User: The target is a nucleotidyltransferase domain protein from Leptospira. Its site mixes aromatic and aliphatic side chains with charged ones, so a nanobody has to cover greasy surface without stranding polar groups away from water.

Target sequence: MFPLSKNQILTQLKDDKAILSHFGVAQIGLFGSFVRDESNENSDIDILVEFLPEQKTFRNYMDLKIYLEDSFHRKIDLVIKDSLKVRIKDQILSEAVYAA

Starting nanobody: QVQLQESGGGLVQAGGSLRLSCAASGTIFSFDDMGWYRQAPGKERELVAGIDSDGSTEYADSVKSRFTISRDNAKNTVYLQMNSLKPEDTAVYYCAALRLDRIVAGYWGQGTQVTVSS

The predicted pose of the binder on its target:
Amino acid sequence: MFPLSKNQILTQLKDDKAILSHFGVAQIGLFGSFVRDESNENSDIDILVEFLPEQKTFRNYMDLKIYLEDSFHRKIDLVIKDSLKVRIKDQILSEAVYAA
Amino acid sequence: QVQLQESGGGLVQAGGSLRLSCAASGTIFSFDDMGWYRQAPGKERELVAGIDSDGSTEYADSVKSRFTISRDNAKNTVYLQMNSLKPEDTAVYYCAALRLDRIVAGYWGQGTQVTVSS
Repeated sequence: MFPLSKNQILTQLKDDKAILSHFGVAQIGLFGSFVRDESNENSDIDILVEFLPEQKTFRNYMDLKIYLEDSFHRKIDLVIKDSLKVRIKDQILSEAVYAA
Repeated sequence: QVQLQESGGGLVQAGGSLRLSCAASGTIFSFDDMGWYRQAPGKERELVAGIDSDGSTEYADSVKSRFTISRDNAKNTVYLQMNSLKPEDTAVYYCAALRLDRIVAGYWGQGTQVTVSS
């Protein structure tokens, strides 16, 4: 089993762009322990998501979460950028790395 | 630490009915959206029904008109009334909830088995 890395996660998110658009994703990125190179084999993956207008829905959020958990075989902490309070948002955005 | 607990699953004959309930433990939370997903053997987990805080509902085409979702906002509880059950409805049913003011917004229950015999 190969260790999961920041670059592998970002590459897969970039490659999955068309699939992610089905969930209404406008932008998607990585933050937390994987970005800080502090992850291990048990680390949750912290994903930052921005949805297109009117696409921030229960189905889109939950279906995206299911897709990502199935893709990486890890718990996904899926965080919606627009829902964050300003101070917490600034902290997360300072370290986030977006999949181009 | 379980935030959502499903109940009401079981074995039922085709044509029968079941009512699922899902209650949030530690009822200090108010959810924006609640709903049900299901996973049949060998299949992906799929949406069954969703309901927002205003009571607007969404259903999978395969359950439309047979299933009814409702919620009790005071209890943070969501219900799924399942009528005219078919063997194809056999699955583990998972409660799901969304709270947009949290860093991690989405929550799953542990699941309850529904088995529909022919």

How do the two meet?

Expert: Every structure and binding effect here is computed by a predictive model, not measured. Numbering runs sequentially along each chain, not by an antibody scheme.

Binder D33, Y37, L47, A96 and L98 surround target F58 on a helix. Binder Y37 also hydrogen-bonds to target D63 and, with binder W108, covers target M62 and I66. Binder E58 forms a salt bridge with target R59, while CDR3 runs past target Y61 toward V79, L84 and I88. Each step modifies the best design so far, the parent sequence.

User: What does G35->A + A97->V + I103->V do?

Expert: It is strongly disfavored by the calculation, so the parent sequence stays. Binder G35 and A97 graze target F58 in the parent, and binder I103 rests against target V79, L84 and I88. The variant has no reliable pose. Added bulk near F58 may crowd the interface, but this step cannot separate the replacements.

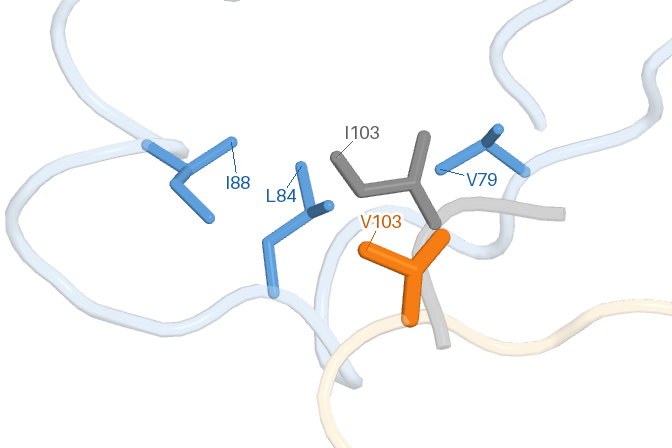
Binder I103->V beside target V79, L84 and I88, with the old side chain gray, the new one orange and target residues blue. These views use one predicted model apiece and draw its polar contacts as dashes; only those that persist from model to model count as bonds in the text.

User: And F31->I + D33->T + G106->S?

Expert: It performs about the same in silico and is not kept. Binder position 31 makes no lasting contact either way, and T33 lies against target F58 as the aspartate does. Binder S106 trades glycine's backbone hydrogen bond to target Y61 for packing against target M62 and K65.

Elsewhere, binder E58 gains packing with target R59, and binder V104 with target Y61. Binder R45 leaves target I66, and binder I103 leaves target V79 and I88. Gains and losses may cancel.

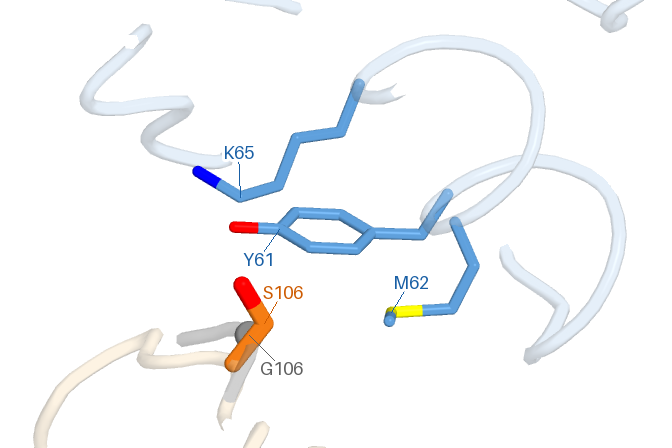
Binder G106->S with target Y61, M62 and K65.

User: How about S30->K + S56->R + A105->G?

Expert: By the model, binding is about as likely as before, and the parent sequence stands. Binder positions 30 and 56 have no steady partner before or after. Binder A105 packs against target Y61 and hydrogen-bonds to it through the backbone, whereas glycine only brushes it. The bond from binder G106 to Y61 also goes. The contacts do not explain why these losses cost so little.

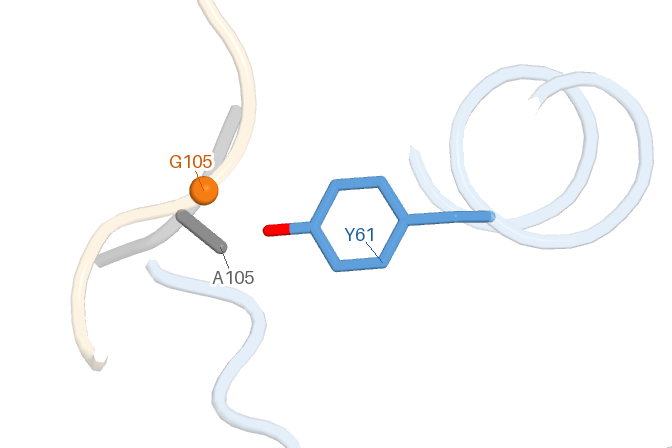
Binder A105->G next to target Y61.

User: What happens with L100->M + G106->I + Y107->K?

Expert: This step underperforms badly in silico and is dropped. In the parent, the backbones of binder L100 and G106 hydrogen-bond to target S83 and Y61 respectively, and binder Y107 skims target M62. The variant cannot be placed with confidence. A branched isoleucine may not fit where glycine and serine do, though either other replacement could be responsible.

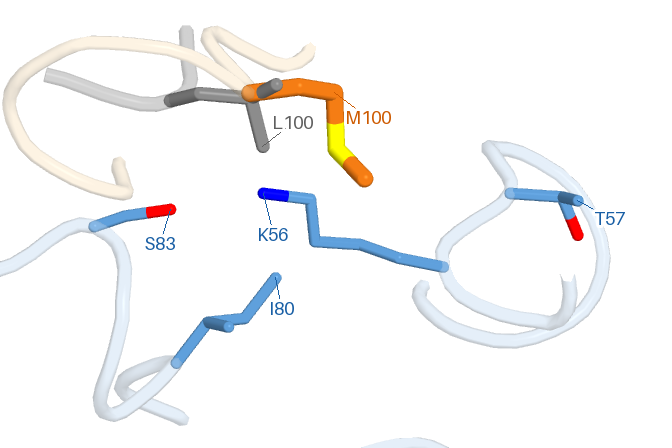
Binder L100->M with target K56, T57, I80 and S83.

User: What about M34->I + Y59->A + V104->A?

Expert: The calculation has no real preference, so nothing carries forward. Binder position 34 still grazes target F58, and binder position 59 still lacks a steady contact. Binder V104 lies against target D77, while alanine meets target I80 instead. The salt bridge from binder E58 to target R59 is lost, as is the backbone bond from binder L100 to target S83, suggesting that neither is indispensable here.

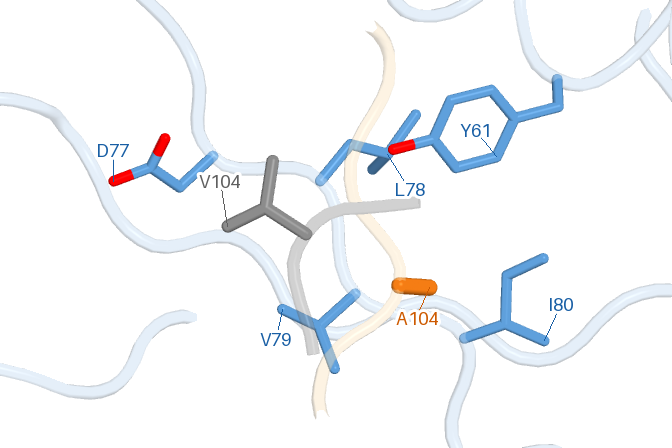
Binder V104->A among target Y61, D77, L78, V79 and I80.

User: What does A96->W do?

Expert: It makes the nanobody far less likely to bind, by the model, and alanine stays. Binder A96 sits directly against target F58, and with tryptophan no dependable complex emerges. The likely reason is that an indole cannot fit a space suited to a methyl group.

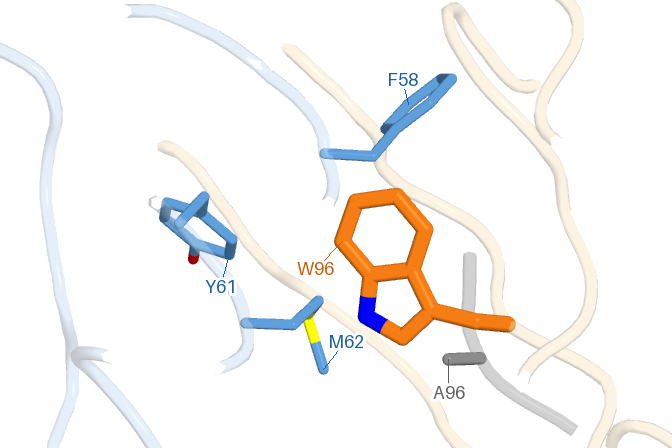
Binder A96->W with target F58, Y61 and M62.

User: And I103->V alone?

Expert: It comes out level with the parent sequence in silico, and isoleucine is retained. The shorter valine keeps target V79 but no longer reaches target L84 or I88. The earlier failure involving this replacement therefore probably depends on binder G35->A, A97->V or the combination.

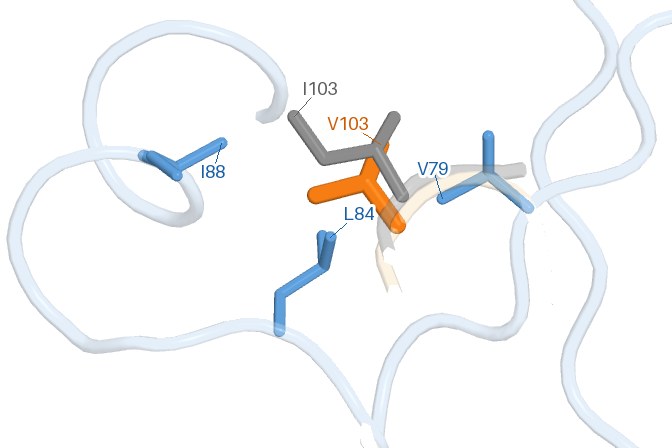
Binder I103->V facing target V79, L84 and I88.

User: How does G35->D + A105->R fare?

Expert: The calculation disfavors it heavily, and it is discarded. In the parent, binder G35 lies at the edge of target F58 and binder A105 against target Y61. The variant gives no trustworthy pose. Each replacement puts a larger, charged group beside an aromatic ring, so crowding or the cost of burying a charge is plausible at either position.

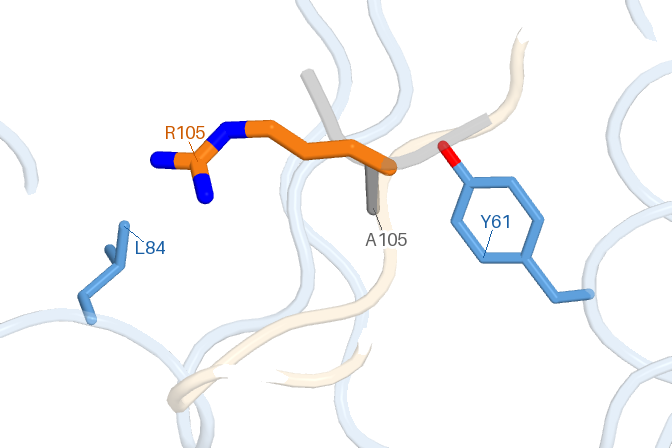
Binder A105->R, with the variant laid onto the earlier design's pose, near target Y61 and L84.

User: What about D33->Y?

Expert: This replacement is favored by the calculation and enters the parent sequence. Both side chains at this CDR1 position contact target F58, but tyrosine offers a broad ring where aspartate offers a carboxylate that prefers water. That probably suits phenylalanine better, and the gain comes despite binder V104 losing its packing against target D77.

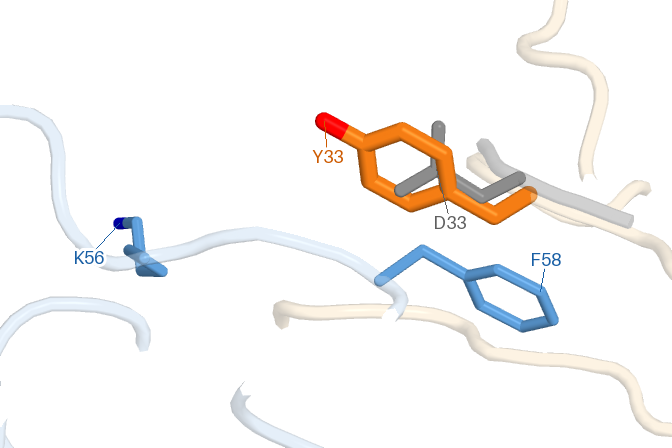
Binder D33->Y with target K56 and F58.

User: And Y33->Q + D101->W + R102->K?

Expert: By the model, this variant is much less likely to bind, so the parent sequence is unchanged. There, binder Y33 covers target F58, binder D101 lightly touches target S83 and L84, and binder R102 just reaches L84. No convincing pose remains after the change. Losing the tyrosine ring may contribute, but so may the altered CDR3 loop.

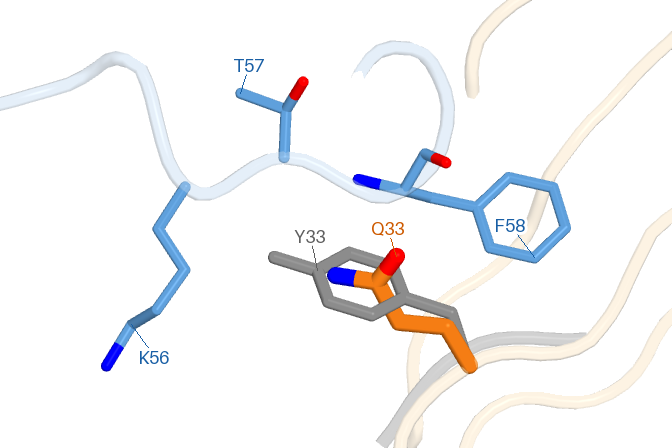
Binder Y33->Q beside target K56, T57 and F58.

User: What comes of Y59->Q + G106->Y + Y107->I?

Expert: It underperforms by a wide margin in silico and is set aside. In the parent, binder Y59 and Y107 only brush target R59 and M62 respectively, while the backbone of binder G106 bonds to target Y61. The variant has no reliable placement. A large residue at 106 again accompanies a failure, which suggests limited room without proving it.

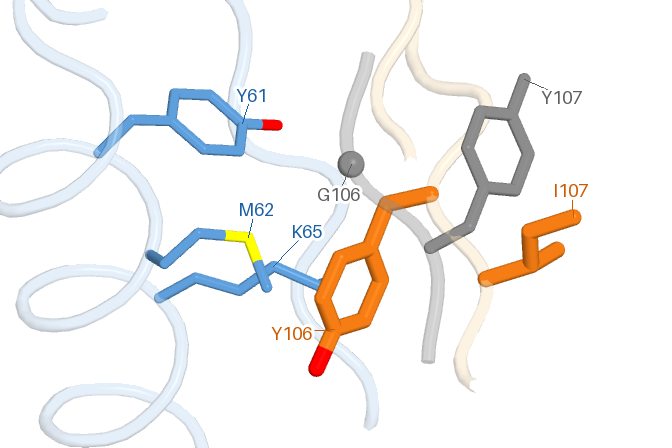
Binder G106->Y + Y107->I with target Y61, M62 and K65.

User: How about Y33->D + L98->Q + D101->N?

Expert: This step is disfavored by the calculation and is not adopted. Binder D33 still meets target F58, and binder Q98 keeps leucine's partners, target F58 and Y61. Binder N101 settles against target S83, and binder W108 gains a hydrogen bond to target E69. However, binder Y37, L47 and A96 all lose their packing with F58. More polar surroundings probably hold that ring less well. Since the step also undoes the favored tyrosine, the effect of L98->Q itself is unknown.

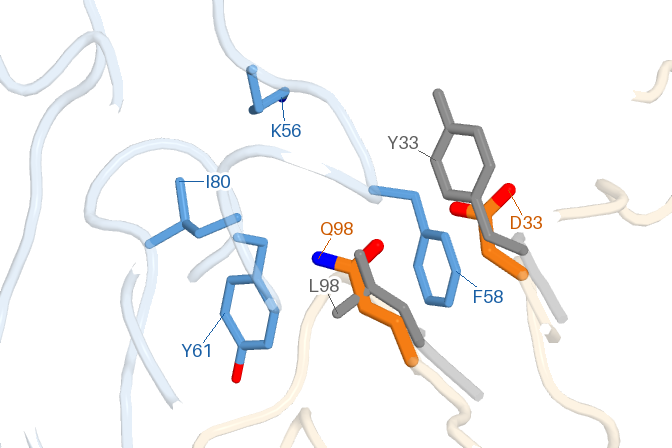
Binder L98->Q + Y33->D with target K56, F58, Y61 and I80.

User: What does R102->P + V104->T do?

Expert: It greatly outperforms the parent sequence in silico, and both replacements carry forward. Binder R102 only grazes target L84, whereas proline packs against target K85 and forms a backbone-to-backbone hydrogen bond with it. Binder V104 hardly reaches target D77, whereas threonine nestles against target Y61, V79 and I80 and hydrogen-bonds to the I80 backbone.

Binder D101 and I103 gain packing with target K85 and L84 respectively, and binder W108 bonds to target E69. Packing is lost between binder Y37 and target F58, and between binder A105 and target Y61. Proline may hold the loop in a suitable shape, while threonine keeps valine's branching and adds a hydroxyl suited to exposed strand backbone. Neither can be credited alone.

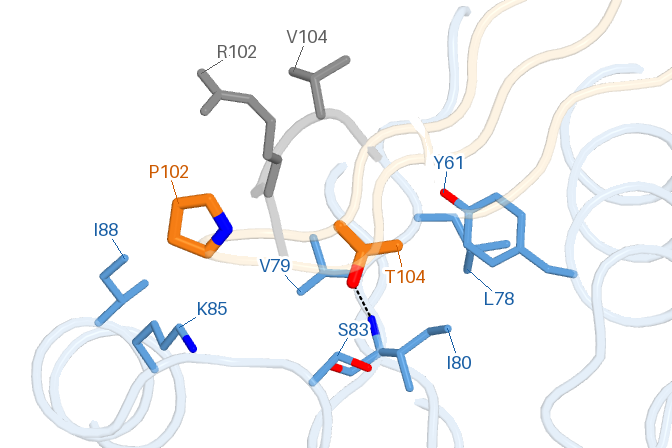
Binder V104->T + R102->P, with the old binder laid onto the new pose, among target Y61, V79, I80 and K85.

User: And G50->D + D101->Y + G106->S?

Expert: The model makes this variant more likely to bind, and it becomes the parent sequence. Binder D50 packs against target F58, which glycine only skims. Binder Y101 keeps aspartate's contact with target K85 and adds target L84. Binder S106 again exchanges the backbone bond to target Y61 for contact with target M62 and K65. Binder Y37 regains F58, while binder W108 loses its bond to target E69. Broader coverage may explain the gain, but the individual shares are unresolved.

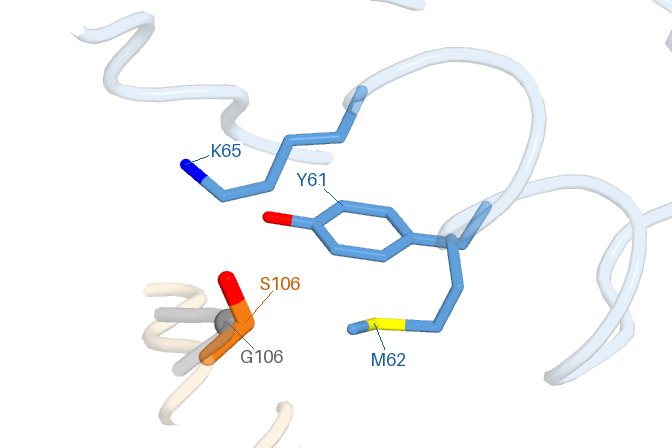
Binder G106->S alongside target Y61, M62 and K65.

User: What about L100->Y?

Expert: The calculation neither favors nor disfavors it, and leucine stays. Binder L100 now only brushes target I80 and S83, while tyrosine packs against both and against target K56. The added contact brings no clear predicted benefit, for reasons the contacts do not reveal.

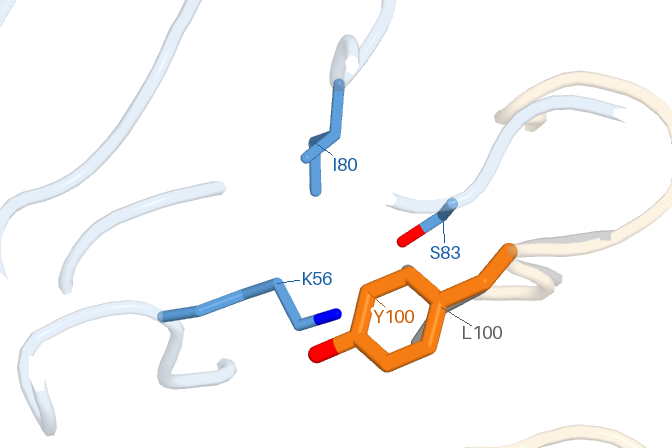
Binder L100->Y with target K56, I80 and S83.

User: How does A96->M fare?

Expert: It underperforms in silico, so alanine remains. Methionine keeps alanine's contact with target F58 and also reaches target M62. Taken with the tryptophan result, this suggests a tight space, where a flexible chain is less disruptive than a rigid ring but still too large.

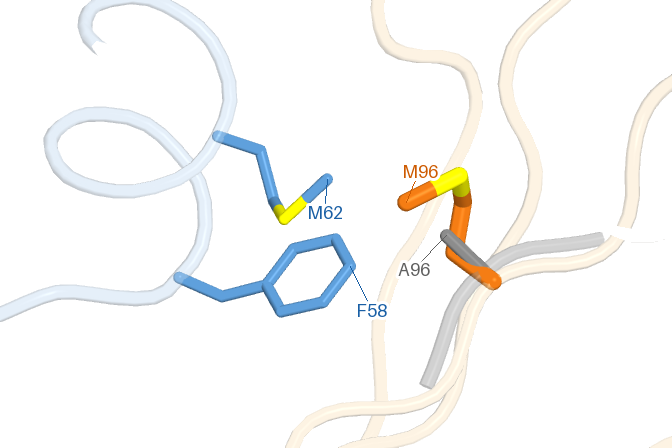
Binder A96->M beside target F58 and M62.

User: Which design comes out best overall?

Expert: The one carrying D33->Y + G50->D + D101->Y + R102->P + V104->T + G106->S. It is strongly favored over the start by the calculation, and its interface is predicted with confidence.

Final nanobody: QVQLQESGGGLVQAGGSLRLSCAASGTIFSFDYMGWYRQAPGKERELVADIDSDGSTEYADSVKSRFTISRDNAKNTVYLQMNSLKPEDTAVYYCAALRLYPITASYWGQGTQVTVSS

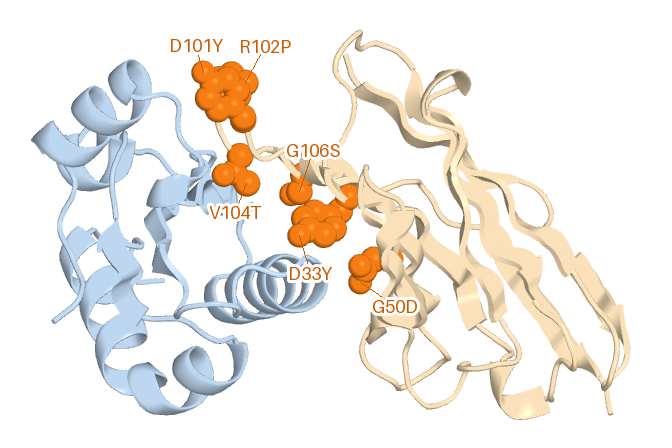
The whole final complex, with the target pale blue, the binder pale orange and side chains that differ from the start as orange spheres.

User: So what does this target want from a binder?

Expert: The predictions favor a largely hydrophobic enclosure for target F58, with an aromatic ring at binder 33 and a small side chain at 96. Both preferences rest on single replacements. Binder Y37, L47, D50 and L98 complete the enclosure. Along the same helix, binder Y37 and W108 cover target M62 and I66, with polar links from binder Y37 to target D63 and binder E58 to target R59, though these three binder positions are never varied.

In CDR3, the predictions favor P102 and T104 as a pair, bonding to the target backbone at K85 and I80, with isoleucine or valine between them against target V79. Binder Y101 and S106 are favored as part of a set with D50.

They argue against bulk at binder 96 and, less certainly because the replacements come in groups, against enlarging G35, placing arginine at 105, putting large residues at 106, or making 33 and 98 polar together.